# An antibody Fv against a bacterial YlxR family protein

The antibody covers a largely helical face of its target, a bacterial YlxR family protein. Lysines and arginines dominate this surface, interspersed with hydrophobic side chains and bordered by loops.

Target: MSRRQEKKAPIRTCLGCGKKAEKQHFARLVVVNGQIAVDSQCRIAGRGAYCCRQEQCFRVLLKKERKLARALRCESLQWPDDRASLMNNVIKTEL

Starting antibody: VH: QVQLVQSGAEVRKPGASVKVSCKASGDSFRDLVFSWVRQAPGQGLEWMGGILPFLGETNYAQAFQGRVTITANESTSTAYMELSSLRSEDTAIYYCARDDAWSPYLVYWGAGTLVTVSS VL: DIQMTQSPSTLSASIGDRVTITCRASEGIGNYLAWYQQKPGKAPKLLIYKASKLQSGAPSRFSGSGSGTDFTLTISSLQPDDFATYYCQQTDDLPYTFGGGTKLEIK

Folding the sequences together gives this model.
Amino acid sequence: MSRRQEKKAPIRTCLGCGKKAEKQHFARLVVVNGQIAVDSQCRIAGRGAYCCRQEQCFRVLLKKERKLARALRCESLQWPDDRASLMNNVIKTEL
Amino acid sequence: QVQLVQSGAEVRKPGASVKVSCKASGDSFRDLVFSWVRQAPGQGLEWMGGILPFLGETNYAQAFQGRVTITANESTSTAYMELSSLRSEDTAIYYCARDDAWSPYLVYWGAGTLVTVSS
Amino acid sequence: DIQMTQSPSTLSASIGDRVTITCRASEGIGNYLAWYQQKPGKAPKLLIYKASKLQSGAPSRFSGSGSGTDFTLTISSLQPDDFATYYCQQTDDLPYTFGGGTKLEIK
């Protein structure tokens, strides 16, 4: 249990609104098979982008597609057809 | 249904300012990006700038930087564009346009506001 | 600013023709390109977004293709309702510039 000691999580920036906080306060967005997905457990390897767990911040990402694609180092970036379900996963509390 | 209702035609002299309004109905106002696009007679479309009311975030085309001010009033669901130091070449139809909640592209357009600048 | 060059500036065609309009960006824009249709006296209407995706309510005879710097709008079989001016717009980097337009006229 020595690795279970509380450690200060890295600071991340919400790509929607620019708020800075410890990474556990954000949803992590990744690319899986060319599509944007939420990495709820922070277990998917690769570049991640971070977003507040708020509807408004997610909607801003829809407007900043180029910025998001650059943050994810993705040549091809696609939203899933069910973006409402994706948004619900963004705002959902973990664990 | 989404509607964008723009204010009426304006006539101004060179050197004056004009402020055009765009009242939105339908979806949440503050989550949408509102853009202003103008079209001079017989000419193409020119993107002027936009606002995201949620963040108060504005962006302006360089050609209009310093002359255009875009604002929004959430309580009235209205976006505004003010263009100062008017010249005759500013005579144009000024459109407001917005995206929808799920797409960043200009899906909804107002009917346009004719602004005429003449001496 | 990213310059968007449309060609041709005017195109004459007959009902039933296959029509192709091109748009070229001064630098790579990925697939962040939209196409709009505008009829005289009316506001523009979105037809294609993200280079190739058809907007809801747009006729299936419209299609878009391309990535990087070269983009094409195609009308597979021209209808009377399609005589209009068409604009491309890049949405990759601010300012979100438009092309100069292509006026499609009856031959």
């Amino acid at each position: 249990m020595s690795r279970r000691q509380e450690k200060k999580a890295p600071i991340r920036t919400c790509l929607g609104c620019g708020k800075k906080a410890e990474k556990q306060h954000f949803a992590r967005l990744v690319v899986v098979n060319g599509q944007i997905a939420v990495d709820s457990q922070c277990r998917i390897a690769g570049r991640g982008a971070y977003c507040c767990r708020q509807e408004q911040c997610f909607r801003v990402l829809l407007k900043k597609e180029r910025k998001l694609a650059r943050a994810l180092r993705c040549e091809s970036l696609q939203w899933p057809d069910d973006r409402a379900s994706l948004m619900n996963n963004v705002i959902k509390t973990e664990l | 249904q989404v509607q964008l209702v723009q204010s009426g035609a304006e006539v101004r002299k060179p050197g004056a300012s004009v402020k055009v309004s765009c009242k939105a109905s339908g979806d949440s106002f503050r989550d949408l990006v509102f853009s202003w696009v103008r079209q001079a007679p017989g000419q193409g479309l020119e993107w002027m700038g936009g606002i995201l009311p949620f963040l108060g975030e504005t962006n302006y085309a360089q050609a209009f930087q310093g002359r255009v001010t875009i604002t929004a009033n959430e309580s009235t669901s209205t976006a505004y564009m003010e263009l100062s130091s008017l010249r005759s070449e500013d005579t144009a139809i000024y459109y407001c346009a917005r995206d929808d909640a799920w797409s960043p592209y200009l899906v909804y357009w107002g009917a346009g506001t004719l602004v005429t600048v003449s001496s | 600013d990213i310059q968007m060059t449309q060609s041709p500036s005017t195109l004459s065609a007959s009902i039933g023709d296959r029509v192709t309009i091109t748009c070229r960006a001064s630098e790579g824009i990925g697939n962040y390109l939209a196409w709009y249709q505008q009829k005289p006296g009316k506001a523009p209407k979105l037809l294609i977004y993200k280079a190739s995706k058809l907007q809801s309510g747009a006729p299936s005879r419209f299609s878009g293709s391309g990535s990087g710097t070269d983009f094409t709008l195609t009308i597979s079989s021209l209808q009377p309702d399609d005589f209009a001016t068409y604009y491309c717009q890049q949405t990759d980097d601010l300012p979100y510039t438009f092309g100069g337009g292509t006026k499609l006229e009856i031959k």

All structures are models, and computation, not measurement, decides whether a swap strengthens, weakens or maintains binding. Antibody residues are marked HC (heavy chain) or LC (light chain) and numbered sequentially along each chain; unmarked residues belong to the target. Each round modifies the parent sequence, the best design up to that point.

## Round 1: HC Phe54Arg + HC Glu57Ser + LC Tyr32Trp

Predicted affinity falls sharply, and no reliable complex emerges. In the parent sequence, HC Phe54 (CDR-H2) covers Gln56, Cys57 and Val60, HC Glu57 pairs with Lys64, and LC Tyr32 (CDR-L1) rests on Glu65. Trading a ring and an acid for arginine and serine probably suits this basic face poorly.

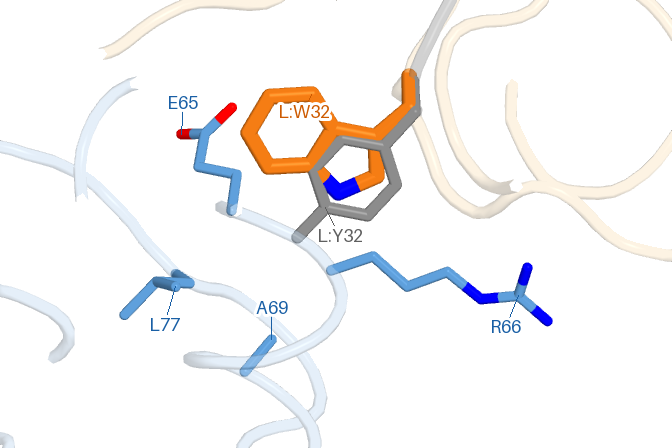
LC Tyr32Trp overlaid on the parent pose near Glu65, Arg66, Ala69 and Leu77, with the old side chain gray, the new orange and target residues blue. These views use one predicted model apiece and draw its polar contacts as dashes; the description keeps to bonds found in a majority of the models.

## Round 2: HC Arg30Ser + HC Ala101Gly

The pair is predicted to be beneficial. HC Arg30 (CDR-H1) only grazed Gln56, whereas serine hydrogen-bonds to it, and HC Asp31 now packs there too. HC Gly101 (CDR-H3) gives up alanine's packing on Arg59 but keeps the backbone hydrogen bond. Shedding a positive charge may also help. Both swaps enter the parent sequence.

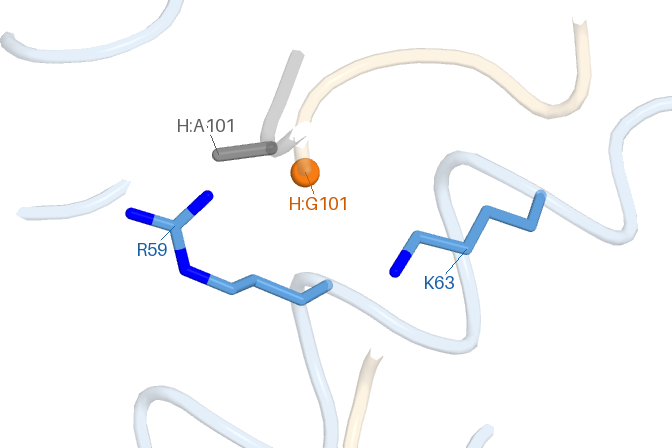
HC Ala101Gly beside Arg59 and Lys63.

## Round 3: HC Pro104Glu + LC Lys50Arg + LC Asp92Glu

Predicted affinity is lower. HC Glu104 (CDR-H3) still contacts Lys63 but approaches the like-charged Glu65. LC Arg50 (CDR-L2) keeps the Glu65 salt bridge, loses a hydrogen bond to the Leu77 backbone and nears Arg83. LC Glu92 (CDR-L3) stays paired with Arg66, leaving repulsion at the other two sites a plausible cause.

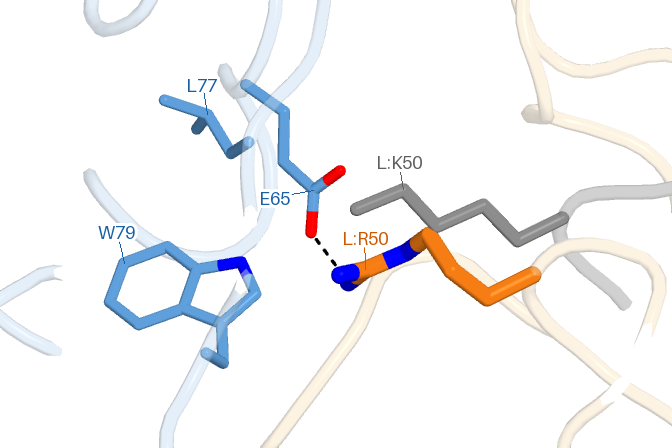
LC Lys50Arg with Glu65, Leu77 and Trp79.

## Round 4: HC Leu32Glu + HC Asp99Glu

These swaps are predicted to be strongly deleterious, leaving the binding mode uncertain. HC Leu32 (CDR-H1) only brushed Lys63, while HC Asp99 (CDR-H3) formed a salt bridge with it. That pairing may not tolerate a longer acid, or the added charge may disturb CDR-H1.

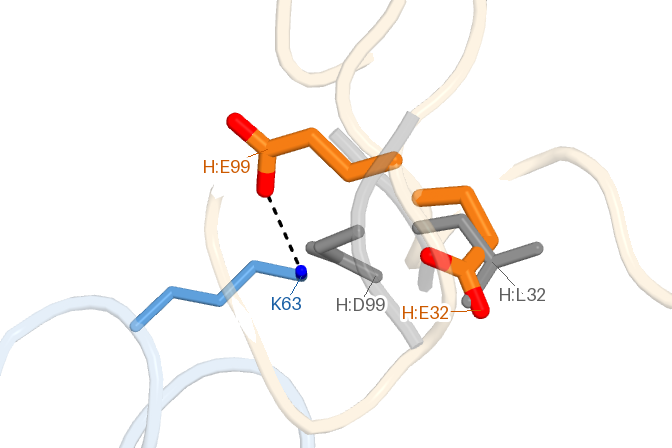
HC Asp99Glu and HC Leu32Glu around Lys63.

## Round 5: LC Asp92Trp

Predicted affinity falls. Tryptophan still lies against Arg66 but cannot form aspartate's salt bridge. New contacts elsewhere, including LC Tyr32 with Ser76 and Leu77, apparently do not repay the lost charge pairing.

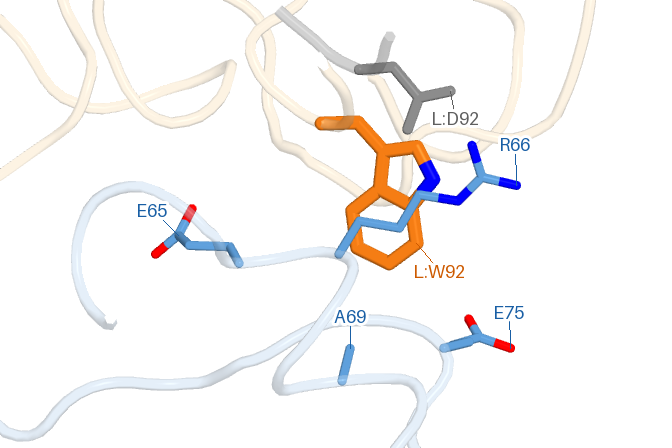
LC Asp92Trp among Glu65, Arg66, Ala69 and Glu75.

## Round 6: HC Asp31Leu + HC Phe54Arg + HC Gly101Asp

Predicted affinity is far lower, with no dependable pose. The swaps remove HC Asp31's salt bridge to Arg59, replace the ring covering Cys17 and Val60, and add a side chain where HC Gly101's backbone meets Arg59. Any of these could be responsible.

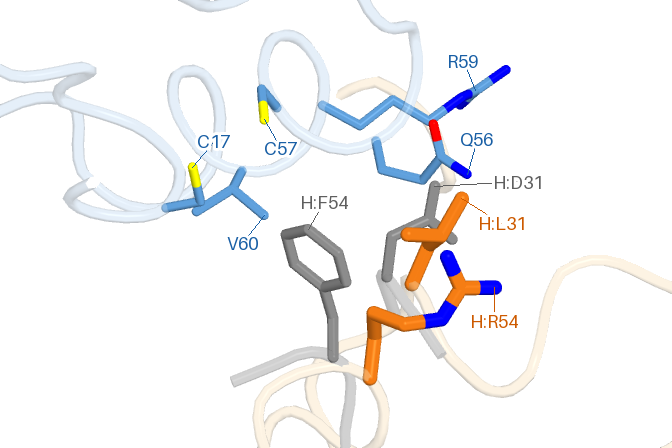
HC Asp31Leu and HC Phe54Arg with Cys17, Gln56, Cys57, Arg59 and Val60.

## Round 7: HC Val33Trp + HC Trp102Arg

Predicted affinity drops steeply, and the model finds no convincing placement. HC Trp102 (CDR-H3) had nestled among Arg59, Leu62, Arg83, Ala84 and Met87, where arginine would face two like charges. Replacing HC Val33 (CDR-H1) with tryptophan may also crowd nearby Lys63.

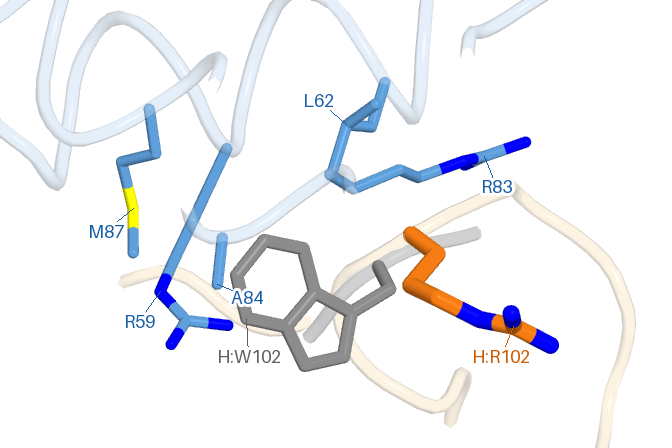
HC Trp102Arg amid Arg59, Leu62, Arg83, Ala84 and Met87.

## Round 8: HC Ser103Thr + LC Tyr32Asn

The combination is predicted to be deleterious. HC Thr103 (CDR-H3), like serine, scarcely reaches Lys63 and Arg83. The smaller LC Asn32 nearly loses Glu65, and LC Asp92 stops packing on Arg66. Lost packing seems to outweigh new salt bridges from LC Lys53 to Asp81 and LC Asp93 to Arg66.

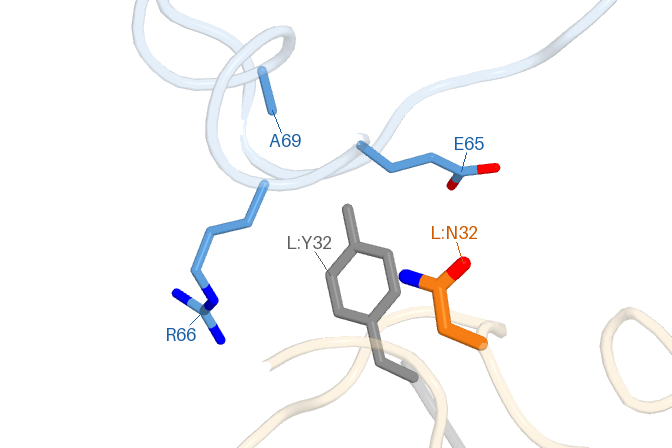
LC Tyr32Asn near Glu65, Arg66 and Ala69.

## Round 9: HC Phe54Met + HC Glu57Tyr + LC Tyr32Leu

Predicted affinity is much lower, and the pose is unresolved. Two contacting rings become aliphatic, and the acid paired with Lys64 disappears. Hydrophobicity alone may not substitute for shape and charge.

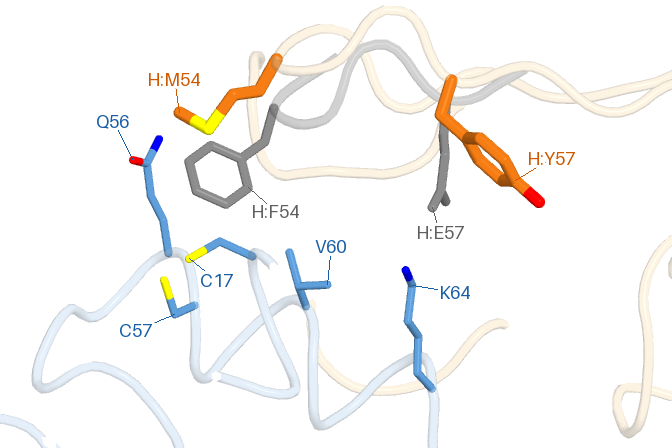
HC Phe54Met and HC Glu57Tyr overlaid on the parent pose with Cys17, Gln56, Cys57, Val60 and Lys64.

## Round 10: HC Asp31Ser + HC Leu32Ala + HC Gly56Lys

Predicted affinity falls. HC Ser31 preserves the packing on Gln56 and Arg59 and the backbone hydrogen bond to Lys63, but forfeits the salt bridge. HC position 32 remains marginal, and HC Lys56 (CDR-H2) finds no lasting partner. HC Ser103 gains a hydrogen bond to Arg83 as HC Trp102 loses one. Uncompensated loss of the acid may contribute.

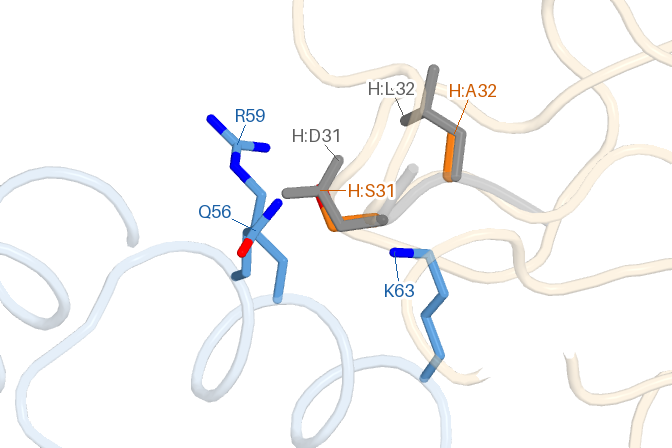
HC Asp31Ser and HC Leu32Ala with Gln56, Arg59 and Lys63.

## Round 11: HC Asp99Glu + HC Pro104Asp

The pair is predicted to be severely deleterious, yielding no trustworthy complex. Both original residues contacted Lys63. The outcome echoes the earlier losses with a longer acid at HC position 99 and an acid at HC position 104, though neither is tested alone.

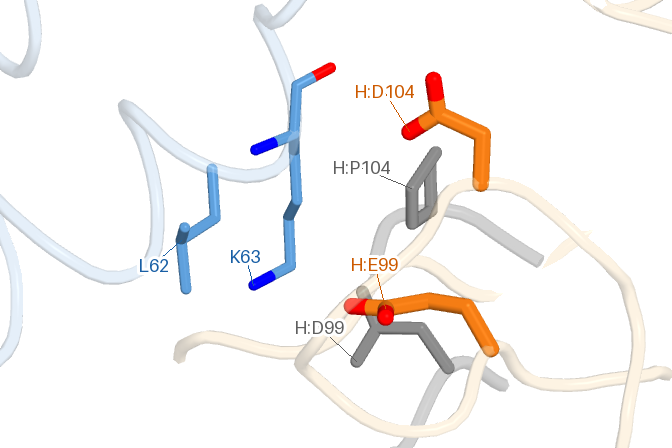
HC Asp99Glu and HC Pro104Asp beside Leu62 and Lys63.

## Round 12: HC Asp31Glu + HC Leu55Thr + HC Asp99Tyr

Predicted affinity plunges, and docking becomes uncertain. Tyrosine cannot replace HC Asp99's salt bridge to Lys63, a likely cost. The acid facing Arg59 also lengthens, and HC Leu55 (CDR-H2), which touched Cys17, shortens.

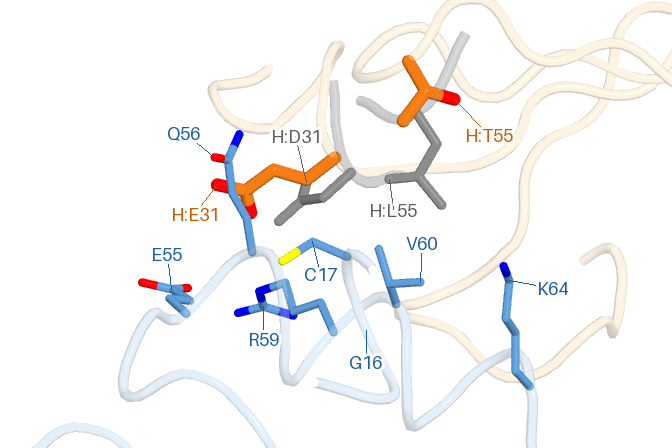
HC Asp31Glu and HC Leu55Thr overlaid on the parent pose near Cys17, Gln56, Arg59, Val60 and Lys64.

## Round 13: HC Asp31Asn + HC Phe54His + LC Asp92Glu

Predicted affinity is far lower, without a credible pose. Asparagine removes the charge facing Arg59, and glutamate lengthens Arg66's partner. Histidine, smaller and more polar than phenylalanine, may cover Cys17 and Val60 poorly.

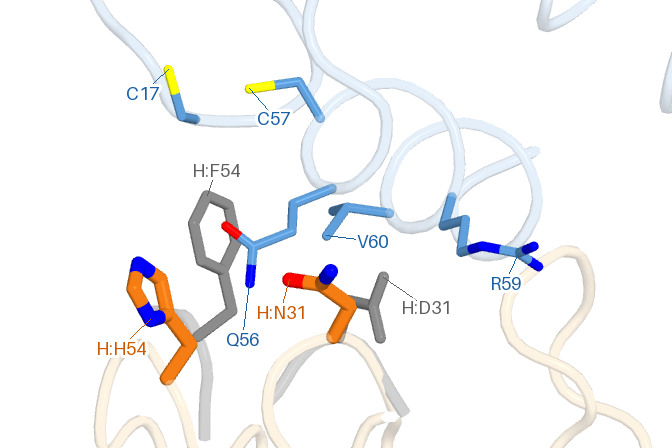
HC Asp31Asn and HC Phe54His overlaid on the parent pose with Cys17, Gln56, Cys57, Arg59 and Val60.

## Round 14: HC Asp31Phe + HC Leu55Thr

These swaps are predicted to be deleterious. HC Phe31 retains packing but lacks the Arg59 salt bridge, and HC Ser30 loses its hydrogen bond to Gln56. HC Thr55 leaves Cys17, only skimming Gly16 and Val60. Gains at Lys63 and Arg83 appear insufficient.

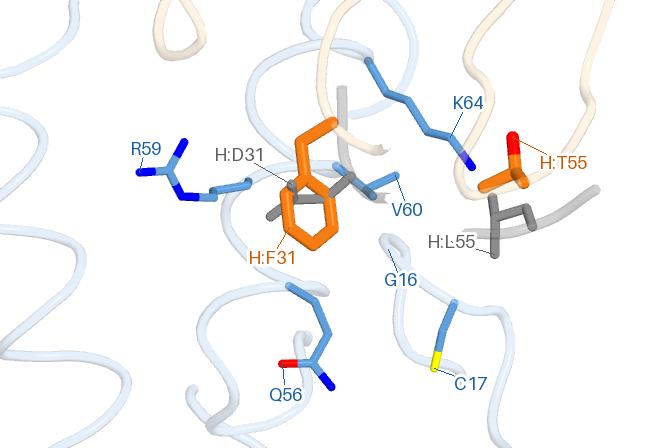
HC Asp31Phe and HC Leu55Thr near Gly16, Cys17, Gln56, Arg59 and Val60.

## Round 15: HC Pro104Ile

Predicted affinity rises. Both residues pack against Lys63, so the contacts offer no clear explanation. Isoleucine may fit the lysine's hydrocarbon stem better, or free the loop from proline's constraint. The swap joins the parent sequence.

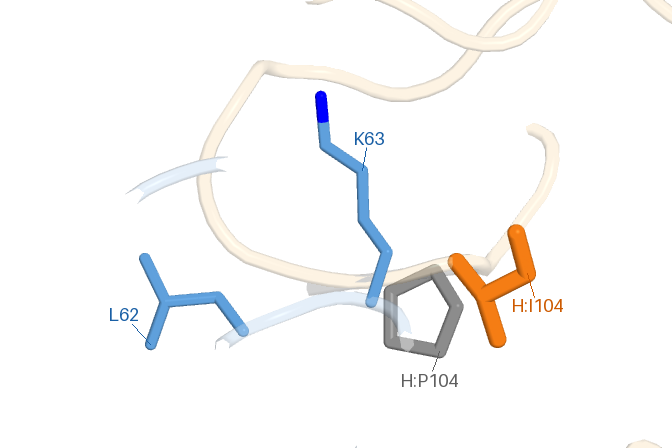
HC Pro104Ile beside Leu62 and Lys63.

## Round 16: HC Trp102Tyr + HC Ser103Asn + LC Tyr32Phe

Predicted affinity falls markedly. HC Tyr102 reaches only Leu62 and Arg83, abandoning Arg59, Ala84 and Met87. HC Asn103 gains a hydrogen bond to Arg83, and LC Phe32 maintains packing on Glu65 and Arg66. Farther away, HC Phe54 loses Cys17 and HC Glu57 loses Lys64. The underfilled tryptophan site is the likeliest cause.

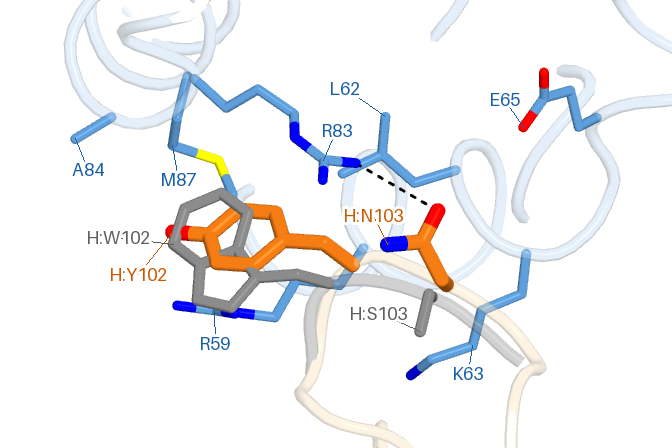
HC Trp102Tyr and HC Ser103Asn with Arg59, Leu62, Lys63, Arg83, Ala84 and Met87.

## Round 17: HC Asp31Thr + HC Gly56Lys + LC Gly30Val

The trio is predicted to be beneficial. HC Asp31 shows no salt bridge in the current parent sequence; threonine keeps its contacts and adds Val60. LC Val30 (CDR-L1) reaches Glu75, which glycine did not, while HC Lys56 remains unengaged. HC Leu55 gains Val60 as HC Phe54 loses Cys57. The added packing may explain the gain, and all three swaps are kept.

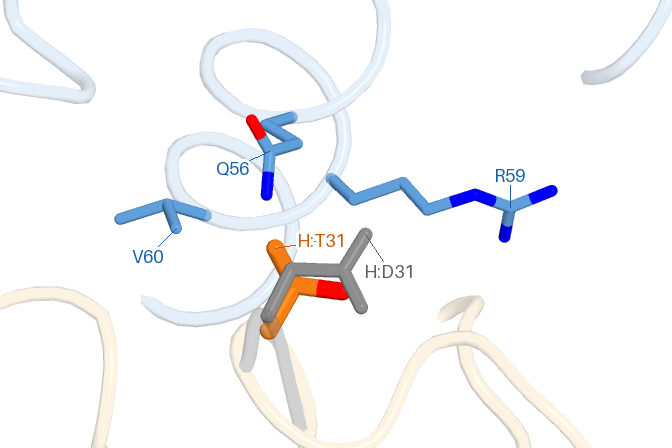
HC Asp31Thr against Gln56, Arg59 and Val60.

## Round 18: HC Leu32Ala + LC Asn31Glu + LC Asp93Thr

The set is predicted to be neutral. LC Glu31 (CDR-L1) preserves asparagine's hydrogen bond to Ser76 and adds packing, while HC Leu55 loses Val60, perhaps an even trade. The other two positions contribute little contact before or after. The parent sequence stands.

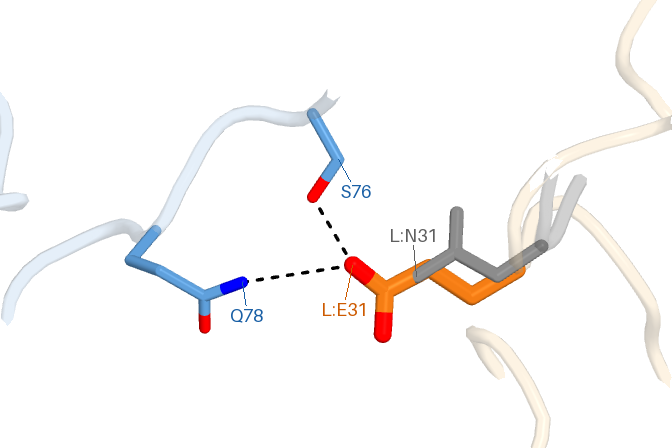
LC Asn31Glu beside Ser76 and Gln78.

## What the target asks of a binder

The best design comes from round 17 and carries HC Arg30Ser + HC Asp31Thr + HC Gly56Lys + HC Ala101Gly + HC Pro104Ile + LC Gly30Val. Its interface is confidently modelled, and its predicted affinity is far higher than the starting antibody's.

Final antibody: VH: QVQLVQSGAEVRKPGASVKVSCKASGDSFSTLVFSWVRQAPGQGLEWMGGILPFLKETNYAQAFQGRVTITANESTSTAYMELSSLRSEDTAIYYCARDDGWSIYLVYWGAGTLVTVSS VL: DIQMTQSPSTLSASIGDRVTITCRASEGIVNYLAWYQQKPGKAPKLLIYKASKLQSGAPSRFSGSGSGTDFTLTISSLQPDDFATYYCQQTDDLPYTFGGGTKLEIK

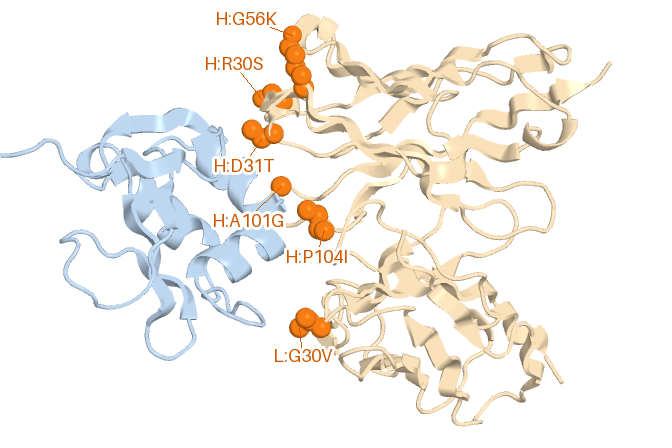
The final complex, with the target pale blue, the antibody pale orange and changed side chains as orange spheres.

The predictions favor hydrophobic anchors surrounded by matched charges. HC Trp102 fills the site around Leu62, Ala84 and Met87, HC Phe54 and HC Leu55 cover Cys17 and Val60, HC Ile104 lies against Lys63, and LC Tyr32 supplies a ring over Glu65 and Arg66. Acids belong at HC Asp99, HC Glu57 and LC Asp92, facing Lys63, Lys64 and Arg66 respectively, while LC Lys50 answers Glu65. At the edges, compact HC Ser30, HC Thr31 and LC Val30 add contacts.

The predictions disfavor shrinking or charging the aromatic anchors, removing those paired acids, lengthening HC Asp99, or placing an acid at HC position 104 near Glu65. Most of these lessons rest on combined swaps; only the benefit of HC Pro104Ile and the cost of LC Asp92Trp are modelled in isolation.